Engineer: The target is a DUF6957 domain-containing protein from Gammaproteobacteria.

Target sequence: MDDLKKVSYLLYAPGEVMPGIEMSLAEACARGSAAALLDEVPFCVVRDWIWIDLIVPDAIRETLQAAGQQPAMVYAGRVLYDSANRFQEGDWVRTTQLIEFADGCIFRTRNTRYVLAGPGARKSAELTTVLKIF

Starting minibinder: MKSLEIFEEKLLEFLEENKDSAYAQGDIYLPKDEEEDEGIIYVDVNLEKESSGKYELFLNFNSADSGFSEKATDEEKEKFHKVADKALKKFQ

Computed backbone of the complex, before any changes:
Amino acid sequence: MDDLKKVSYLLYAPGEVMPGIEMSLAEACARGSAAALLDEVPFCVVRDWIWIDLIVPDAIRETLQAAGQQPAMVYAGRVLYDSANRFQEGDWVRTTQLIEFADGCIFRTRNTRYVLAGPGARKSAELTTVLKIF
Amino acid sequence: MKSLEIFEEKLLEFLEENKDSAYAQGDIYLPKDEEEDEGIIYVDVNLEKESSGKYELFLNFNSADSGFSEKATDEEKEKFHKVADKALKKFQ
Repeated sequence: MDDLKKVSYLLYAPGEVMPGIEMSLAEACARGSAAALLDEVPFCVVRDWIWIDLIVPDAIRETLQAAGQQPAMVYAGRVLYDSANRFQEGDWVRTTQLIEFADGCIFRTRNTRYVLAGPGARKSAELTTVLKIF
Repeated sequence: MKSLEIFEEKLLEFLEENKDSAYAQGDIYLPKDEEEDEGIIYVDVNLEKESSGKYELFLNFNSADSGFSEKATDEEKEKFHKVADKALKKFQ
């Protein structure tokens, strides 16, 4: 199966529903601001997100663990707000690997605390497939 | 263009620093080439060593830090990919 078909399948095939936490933009921003106070990492509120469990060889899993990371990423089709003005409303984003997931909605990466607003999907994919997403 | 030269330099440093790793992710920040543009181009760079021992390199322009600048144009992205392909061949 070629890589374009794998990427298309990841984005558009059905996944397991994650209920998430339904929240207004104002509530999401409040949660993001509170979470960011401790380490000054900016926050980004997203909707229409896909939690991706990364399929990786053991060597890569060990490399991630040594860096304090977990084999998971998020693709979000819709950015609502970014505290550091890195994204415009309506942009999409693919995160780097997860460091910590907190409070049922805060997906922290090295550079950002993503506030996952509303429900999303959960899927698995090979790391290579995810890295080809734009 | 100035950003292409900086990209190549930083990419080669990233490859050398991570030549023995199974996986590495890096952040490359580049100036825009326009004199009046204070924007920064962000490139999320991922290096993966396959089971064969061969490396694959991935560039992503829509990641956590890309919003500080105007996004790279399609033409800029093509040039960055060509530089990356060349650098990876030398690195192998």

Analyst: Every structure and binding outcome here is a computed prediction, not a measurement.

Engineer: What happens to affinity when S21N, K32S and N46D go into the binder?

Analyst: Predicted affinity falls sharply. Loop positions 21 and 32 make no lasting contact before or after. On the second strand, Asp46 meets target Leu131 as Asn46 does, but a charge may be unwelcome beside that hydrophobic side chain. Binder Glu48 also loses its hydrogen bond to target Thr128. The starting design remains the current lead.

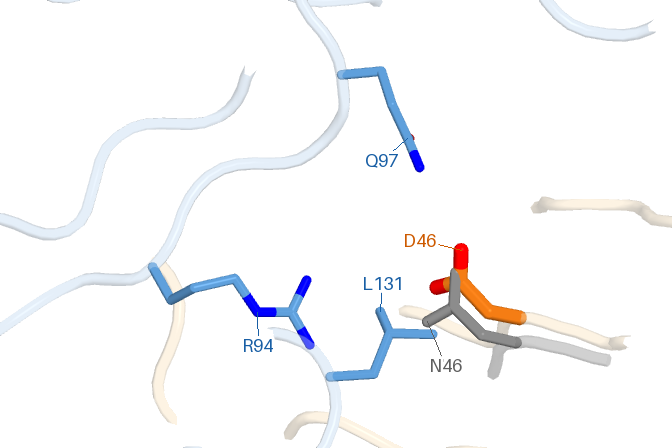
N46D near target Arg94, Gln97 and Leu131, with the old side chain gray, the new one orange and target residues blue. Each close-up shows one of several predicted models, with close polar atoms joined by dashes; the text goes by what most predictions agree on, which may be fewer bonds.

Engineer: Are D44E, E48Y and H81R likely to make the binder stickier?

Analyst: Yes, it is predicted to be stickier. On the second strand, Glu44 preserves the salt bridge to target Arg94. Tyr48 gives up the hydrogen bond to target Thr128 but lies against Ile60, Leu127 and Thr128, a largely nonpolar patch that plausibly suits a ring better than a carboxylate. Helix position 81 stays off the interface. Credit can't be divided, and all three mutations enter the current lead.

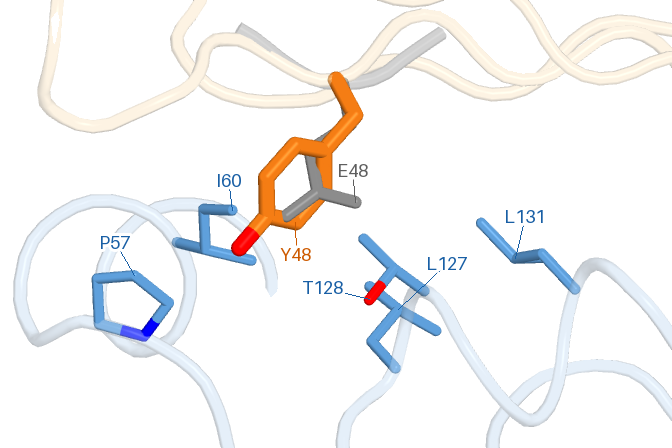
E48Y among target Ile60, Leu127, Thr128 and Leu131.

Engineer: What's the effect of E44P, F58M and N60F on binding?

Analyst: Strongly negative, by prediction. Pro44 forfeits the salt bridge to target Arg94 and may distort its strand. On the third strand, Phe58 covers target Thr128, Leu131 and Lys132, whereas Met58 retains only Leu131. Phe60 gains contact with target Arg94 and Leu131, but the binder shifts and its Gln25 loses a hydrogen bond to target Arg110.

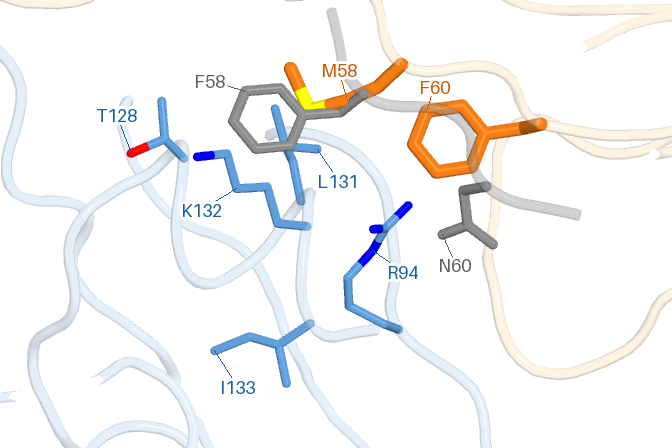
F58M and N60F near target Arg94, Thr128, Leu131 and Lys132.

Engineer: Would ordering Y23K, E56A and F68Y give me a better binder?

Analyst: No, a much worse one is expected, with no reliable placement on the target. In the current lead, first-strand Tyr23 nestles against target Ile60, Leu64, Gln97 and Leu127 and hydrogen-bonds to Gln97. Binder Glu56 and Phe68 only graze the target, so putting lysine into that hydrophobic patch is the likeliest cause.

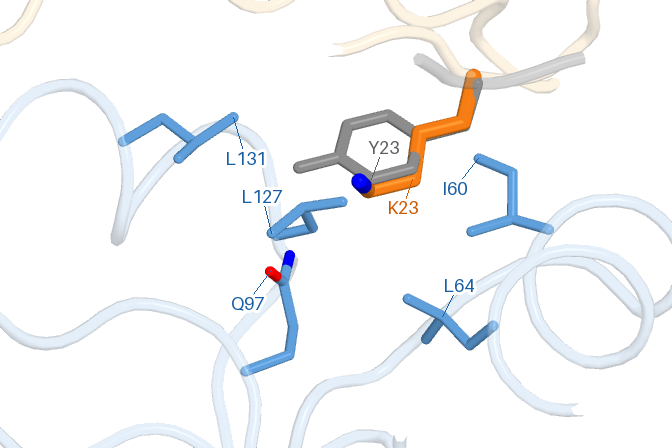
Y23K with target Ile60, Leu64, Gln97 and Leu127.

Engineer: Does the variant with N46F, F58Q and N60Y show enhanced affinity over the current lead?

Analyst: No, computed affinity is greatly diminished. Phe46 adds contact with target Arg94, and Tyr60 reaches Arg94 and Phe134. But Gln58 merely brushes target Lys132, and binder Tyr48 loses target Ile60 and Leu127. Apparently the new rings can't replace that coverage of the target's helices.

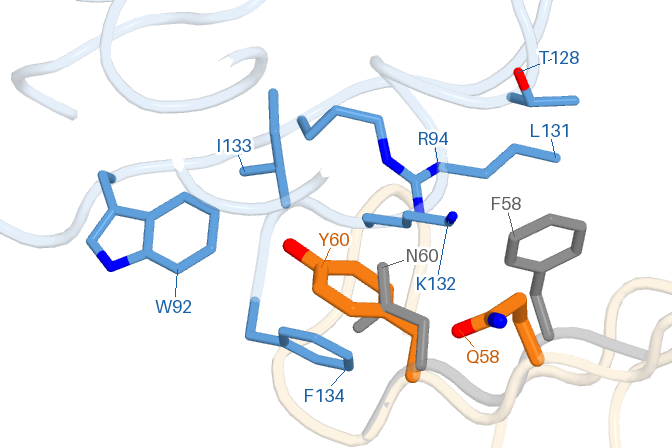
N60Y and F58Q near target Arg94, Leu131, Lys132 and Phe134.

Engineer: What happens to affinity with Q25M, E44K and D65S?

Analyst: Predicted affinity drops steeply, and the binding position becomes uncertain. Met25 can't reproduce glutamine's hydrogen bond to target Arg110, and Lys44 puts a positive charge where glutamate pairs with target Arg94. Ser65 replaces a loop aspartate that, in the current lead, hydrogen-bonds to target Thr96, Thr109 and Tyr114. Their effects can't be separated.

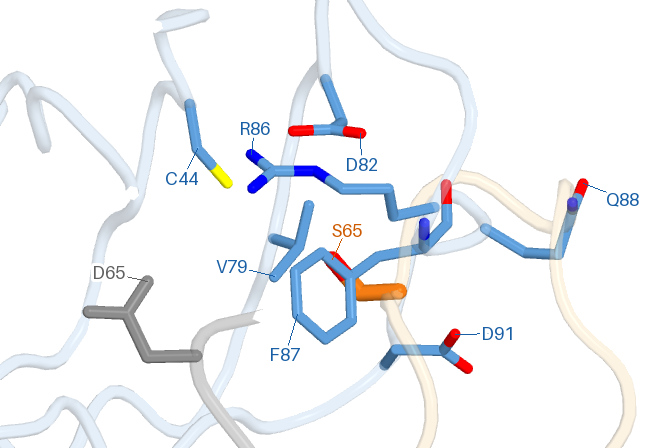
D65S laid onto the earlier pose, near target Arg86, Phe87 and Asp91.

Engineer: Are D27E, Y48R and D65E likely to make it stickier?

Analyst: No, likely far less sticky in the model. First-strand Glu27 keeps the salt bridge to target Arg110. Arg48 loses target Leu127 and brings charge to a nonpolar patch, probably a poor trade. Glu65 exchanges the aspartate's network for a hydrogen bond to target Asn111.

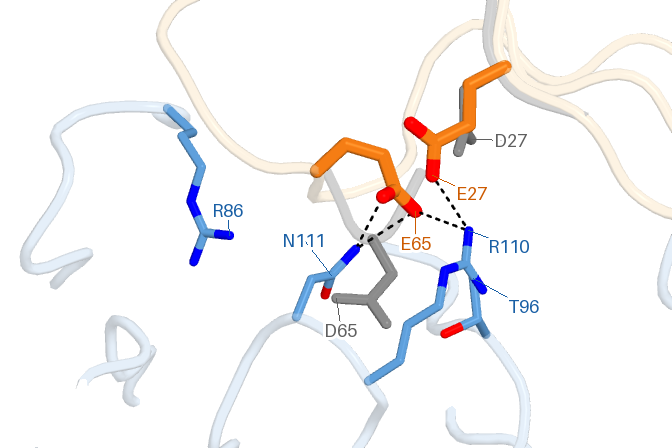
D65E and D27E near target Arg86, Arg110 and Asn111, with the old binder laid onto the new pose.

Engineer: How do F58I, N60Y and S63D affect binding?

Analyst: The predicted effect is negative. Ile58 holds target Leu131 and Lys132 but loses Thr128, suggesting it covers the helix less well than a ring. Tyr60 rests against target Trp92 and Arg94, and loop position 63 stays marginal. A new salt bridge from binder Glu56 to target Lys132 doesn't rescue the variant.

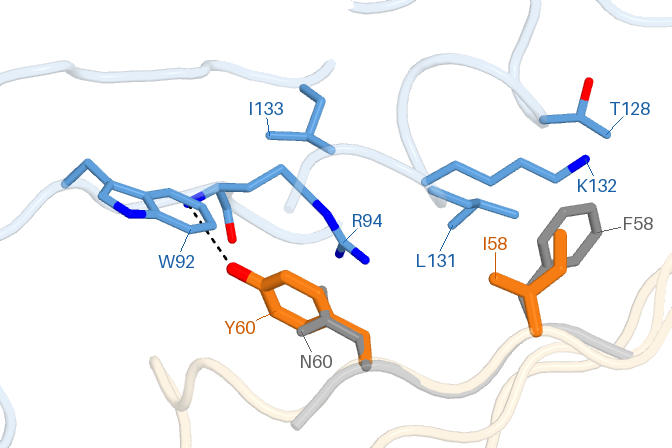
F58I and N60Y near target Trp92, Arg94, Leu131 and Lys132.

Engineer: Would Q25R, F58Y and D65N give me a better binder?

Analyst: No, a roughly equivalent one is predicted, so the current lead stays. Tyr58 preserves the ring's contacts with target Thr128, Leu131 and Lys132. Arg25 still touches target Thr96, though binder positions 25 and 27 both lose their links to target Arg110. Asn65 retains only a hydrogen bond to target Asn111, which suggests the aspartate's network is dispensable.

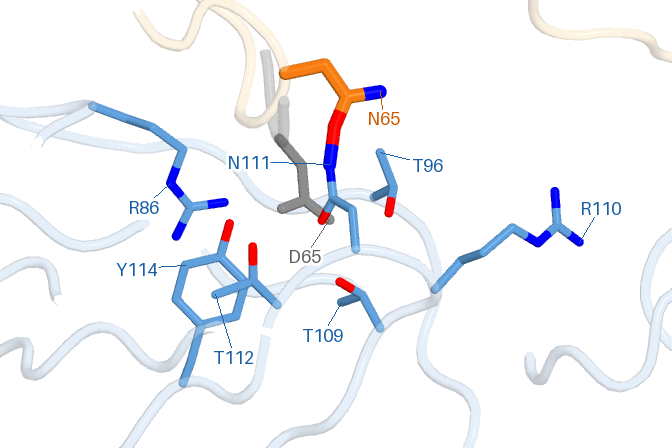
D65N near target Thr96, Thr109, Asn111 and Tyr114.

Engineer: Do A22D, Y48L and D65V enhance affinity?

Analyst: No, modelled affinity is diminished. In its loop, Asp22 loosens the contact that alanine makes with target Ala59. Leu48 keeps target Thr128 but loses Ile60 and Leu127. Val65 makes a backbone hydrogen bond to target Arg86 and binder Lys71 pairs with target Asp91, yet the lost hydrophobic contact seems to outweigh these gains.

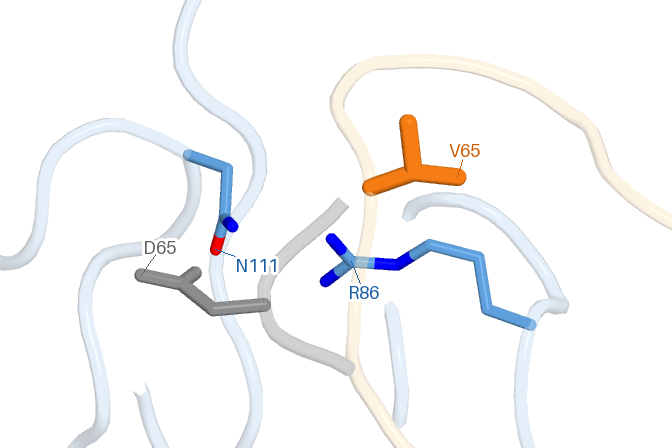
D65V near target Arg86 and Asn111, with the old binder laid onto the new pose.

Engineer: What happens to affinity with E44K, D65I and F68L?

Analyst: It falls a long way in the prediction. Lys44 sits close to target Arg94, probably turning attraction into repulsion. Ile65 only skims target Arg86 and Phe87, and Leu68 has no stable contact. The binder shifts, and its Gln25 lets go of target Arg110.

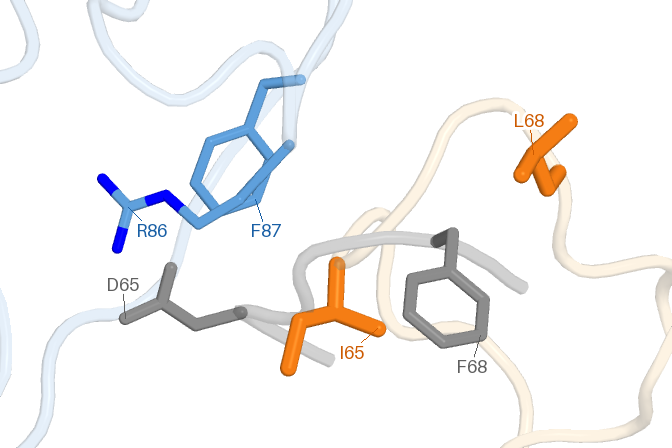
D65I and F68L near target Arg86 and Phe87, with the old binder laid onto the new pose.

Engineer: Are E44Y, N46M and D65W likely to make it stickier?

Analyst: No, it is expected to be much less sticky, without a dependable docking arrangement. Tyr44 removes the charge partner of target Arg94, Met46 replaces the small polar residue beside target Leu131, and Trp65 adds bulk to the loop. The lost salt bridge is a plausible contributor, but no contacts can confirm it.

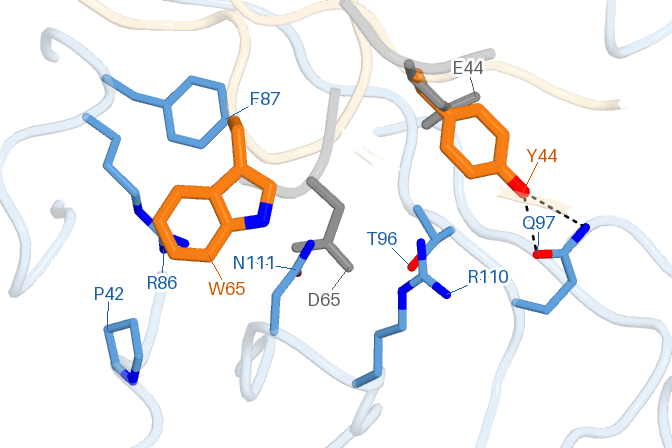
D65W and E44Y near target Arg86, Phe87, Arg110 and Asn111.

Engineer: What's the effect of Q25A, N46L and S66L?

Analyst: Very negative, as computed, and the binder's placement is unresolved. Ala25 lacks the amide that bonds to target Arg110. Leu46 might seem suited to target Leu131, but every variant replacing Asn46 so far scores poorly. Loop residue Ser66 bonds to target Arg86 through its backbone, so leucine's role there is unclear.

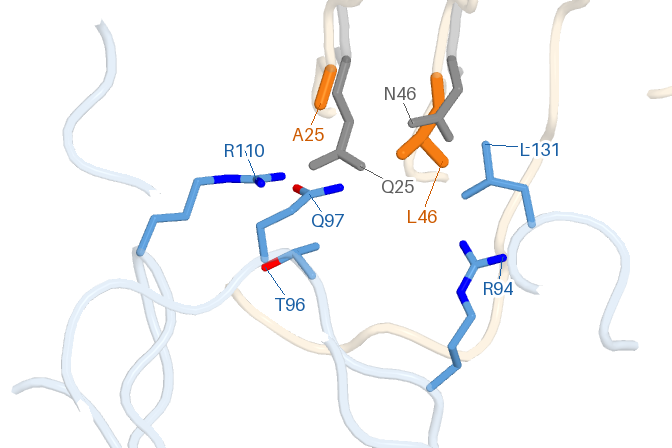
Q25A and N46L near target Thr96, Arg110 and Leu131.

Engineer: Would ordering Y42T, S63P and D65G give me a better binder?

Analyst: Yes, a better one is predicted. Second-strand Thr42 gives up only a faint contact with target Arg110, and Pro63 just brushes target Phe87. Gly65 trades the aspartate's network for a backbone hydrogen bond to target Arg86. Binder Asn62 now bonds to the backbone of target Trp92, the Ala64 backbone to target Asn111, and Lys71 pairs with target Asp91.

Proline's rigidity and glycine's freedom may together settle the loop, though similar contacts appear with Val65 and no mutation is isolated. All three join the current lead.

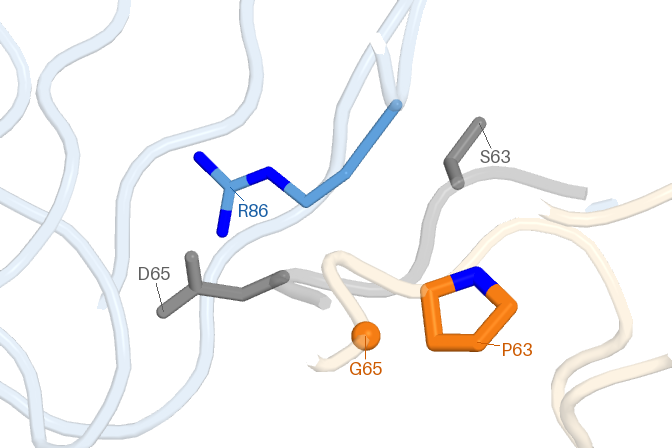
D65G and S63P near target Arg86, with the old binder laid onto the new pose.

Engineer: Does the variant with Q25D, E44A and G67A show enhanced affinity?

Analyst: No, predicted affinity is heavily diminished. Asp25 forms a salt bridge to target Arg110 but loses glutamine's contacts with Thr96 and Gln97, while Ala44 abandons target Arg94. Loop position 67 stays peripheral, and binder Gly65 loses its bond to target Arg86. The new charge pair apparently can't repay those losses.

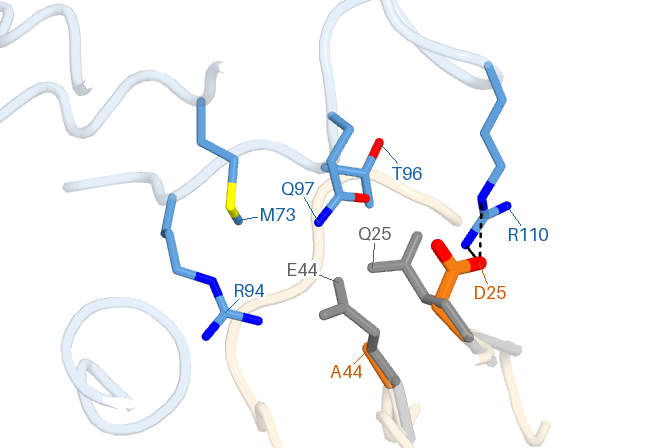
Q25D and E44A near target Arg94, Thr96, Gln97 and Arg110.

Engineer: What happens to affinity with Q25P, F58S and A64W?

Analyst: Modelled affinity plunges. Pro25 loses the hydrogen bonds to target Gln97 and Arg110, and Ser58 hardly reaches target Leu131. Trp64 leaves target Phe87 and Asn111 for Arg94 and Thr96. The binder moves, pulling its Tyr48 off target Ile60 and Leu127, so the loop's new contacts come with broad losses.

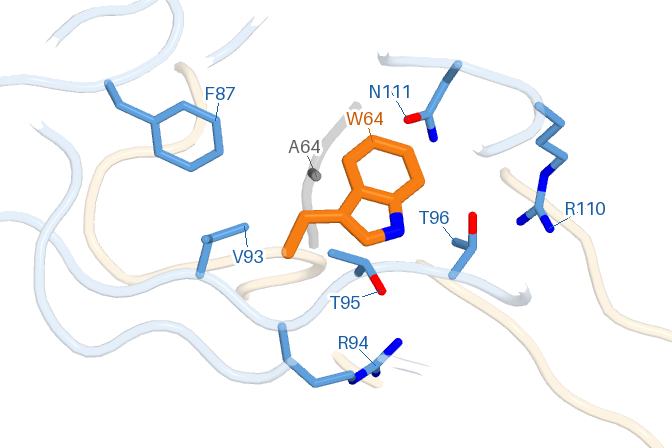
A64W near target Phe87, Arg94, Thr96 and Asn111, with the old binder laid onto the new pose.

Engineer: Are E44Q, Y48F and A64E likely to make it stickier?

Analyst: No, the prediction is far less sticky. Gln44 reduces the salt bridge with target Arg94 to a hydrogen bond. Phe48 keeps tyrosine's contacts and adds target Leu131, and Glu64 bonds to target Thr96, Thr109 and Asn111. Binder Gln25, however, loses target Thr96 and Gln97. The missing charge at 44 may matter more than the extra contacts.

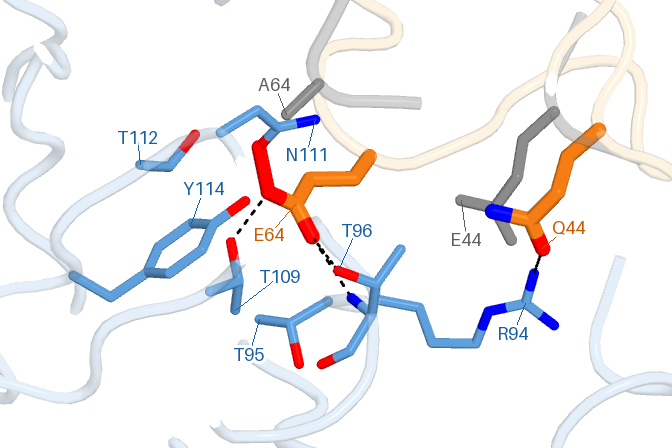
A64E and E44Q near target Arg94, Thr96, Thr109 and Asn111.

Engineer: What's the effect of Y48L, N62H and A64E?

Analyst: Negative, according to the model. Leu48 trades target Thr128 for Leu131. His62 keeps the bond to target Trp92 and adds contact with Phe87. Glu64 bonds to target Thr96, Thr109 and Tyr114 and takes over binder Gly65's link to Arg86. The contacts don't readily explain the decline, though burying a carboxylate can be costly.

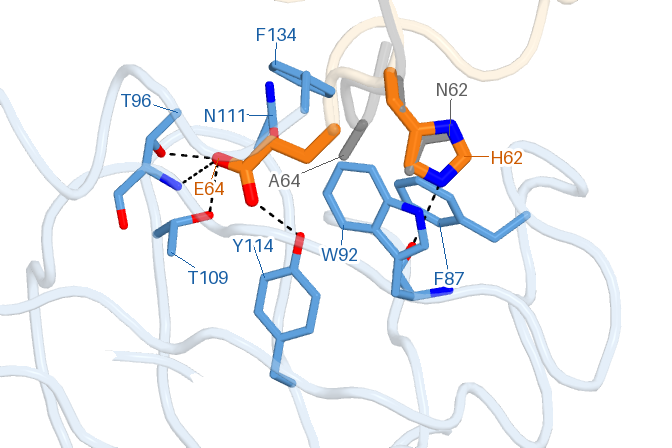
A64E and N62H near target Phe87, Trp92, Thr96 and Tyr114.

Engineer: Would Q25T, P63W and A64F give me a better binder?

Analyst: No, a far worse one is expected. Thr25 seems too short to bond with target Gln97 and Arg110. Trp63 only grazes target Arg86, and Phe64 leans on it instead of Phe87. Binder Gly65 and Lys71 lose their links to target Arg86 and Asp91, suggesting that the rings disturb the loop.

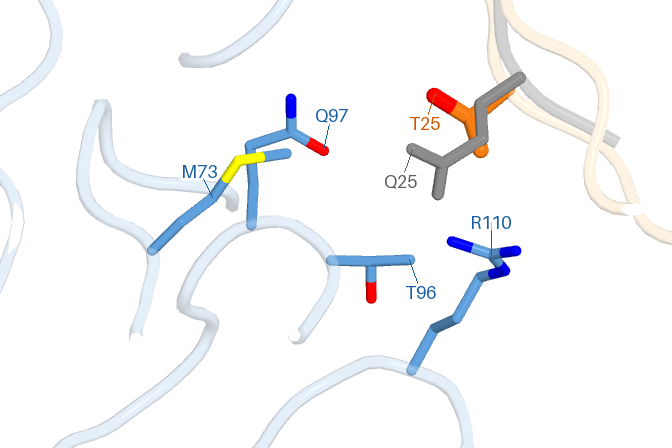
Q25T near target Met73, Thr96, Gln97 and Arg110.

Engineer: Which design comes out best overall?

Analyst: The one carrying Y42T, D44E, E48Y, S63P, D65G and H81R. It is predicted to bind far better than the start, with a confidently modelled interface.

Final sequence: MKSLEIFEEKLLEFLEENKDSAYAQGDIYLPKDEEEDEGIITVEVNLYKESSGKYELFLNFNPAGSGFSEKATDEEKEKFRKVADKALKKFQ

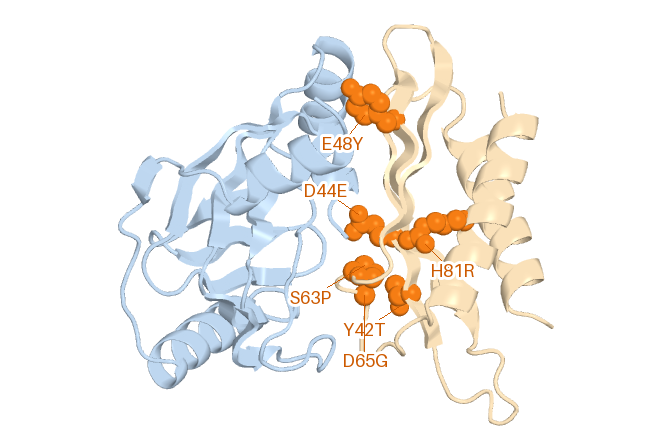
The final complex, with the target pale blue, the binder pale orange and side chains that differ from the start as orange spheres.

Engineer: What does this target want from a binder?

Analyst: The predictions favor aromatic cover over its helices: binder Tyr23 and Tyr48 around target Ile60 and Leu127, and phenylalanine or perhaps tyrosine at 58 against target Thr128, Leu131 and Lys132. They favor an acid at 44 for target Arg94, with binder Gln25 and Asp27 facing target Arg110. In the loop, they favor the compact run of Asn62, Pro63, Ala64 and Gly65, with Lys71 reaching target Asp91.

Since mutations come in groups, individual preferences are inferences. The predictions argue against removing the negative charge at 44, putting charges against the hydrophobic patch, shrinking the rings at 48 and 58, replacing Asn46, shortening Gln25, or adding bulk at 60 and 64.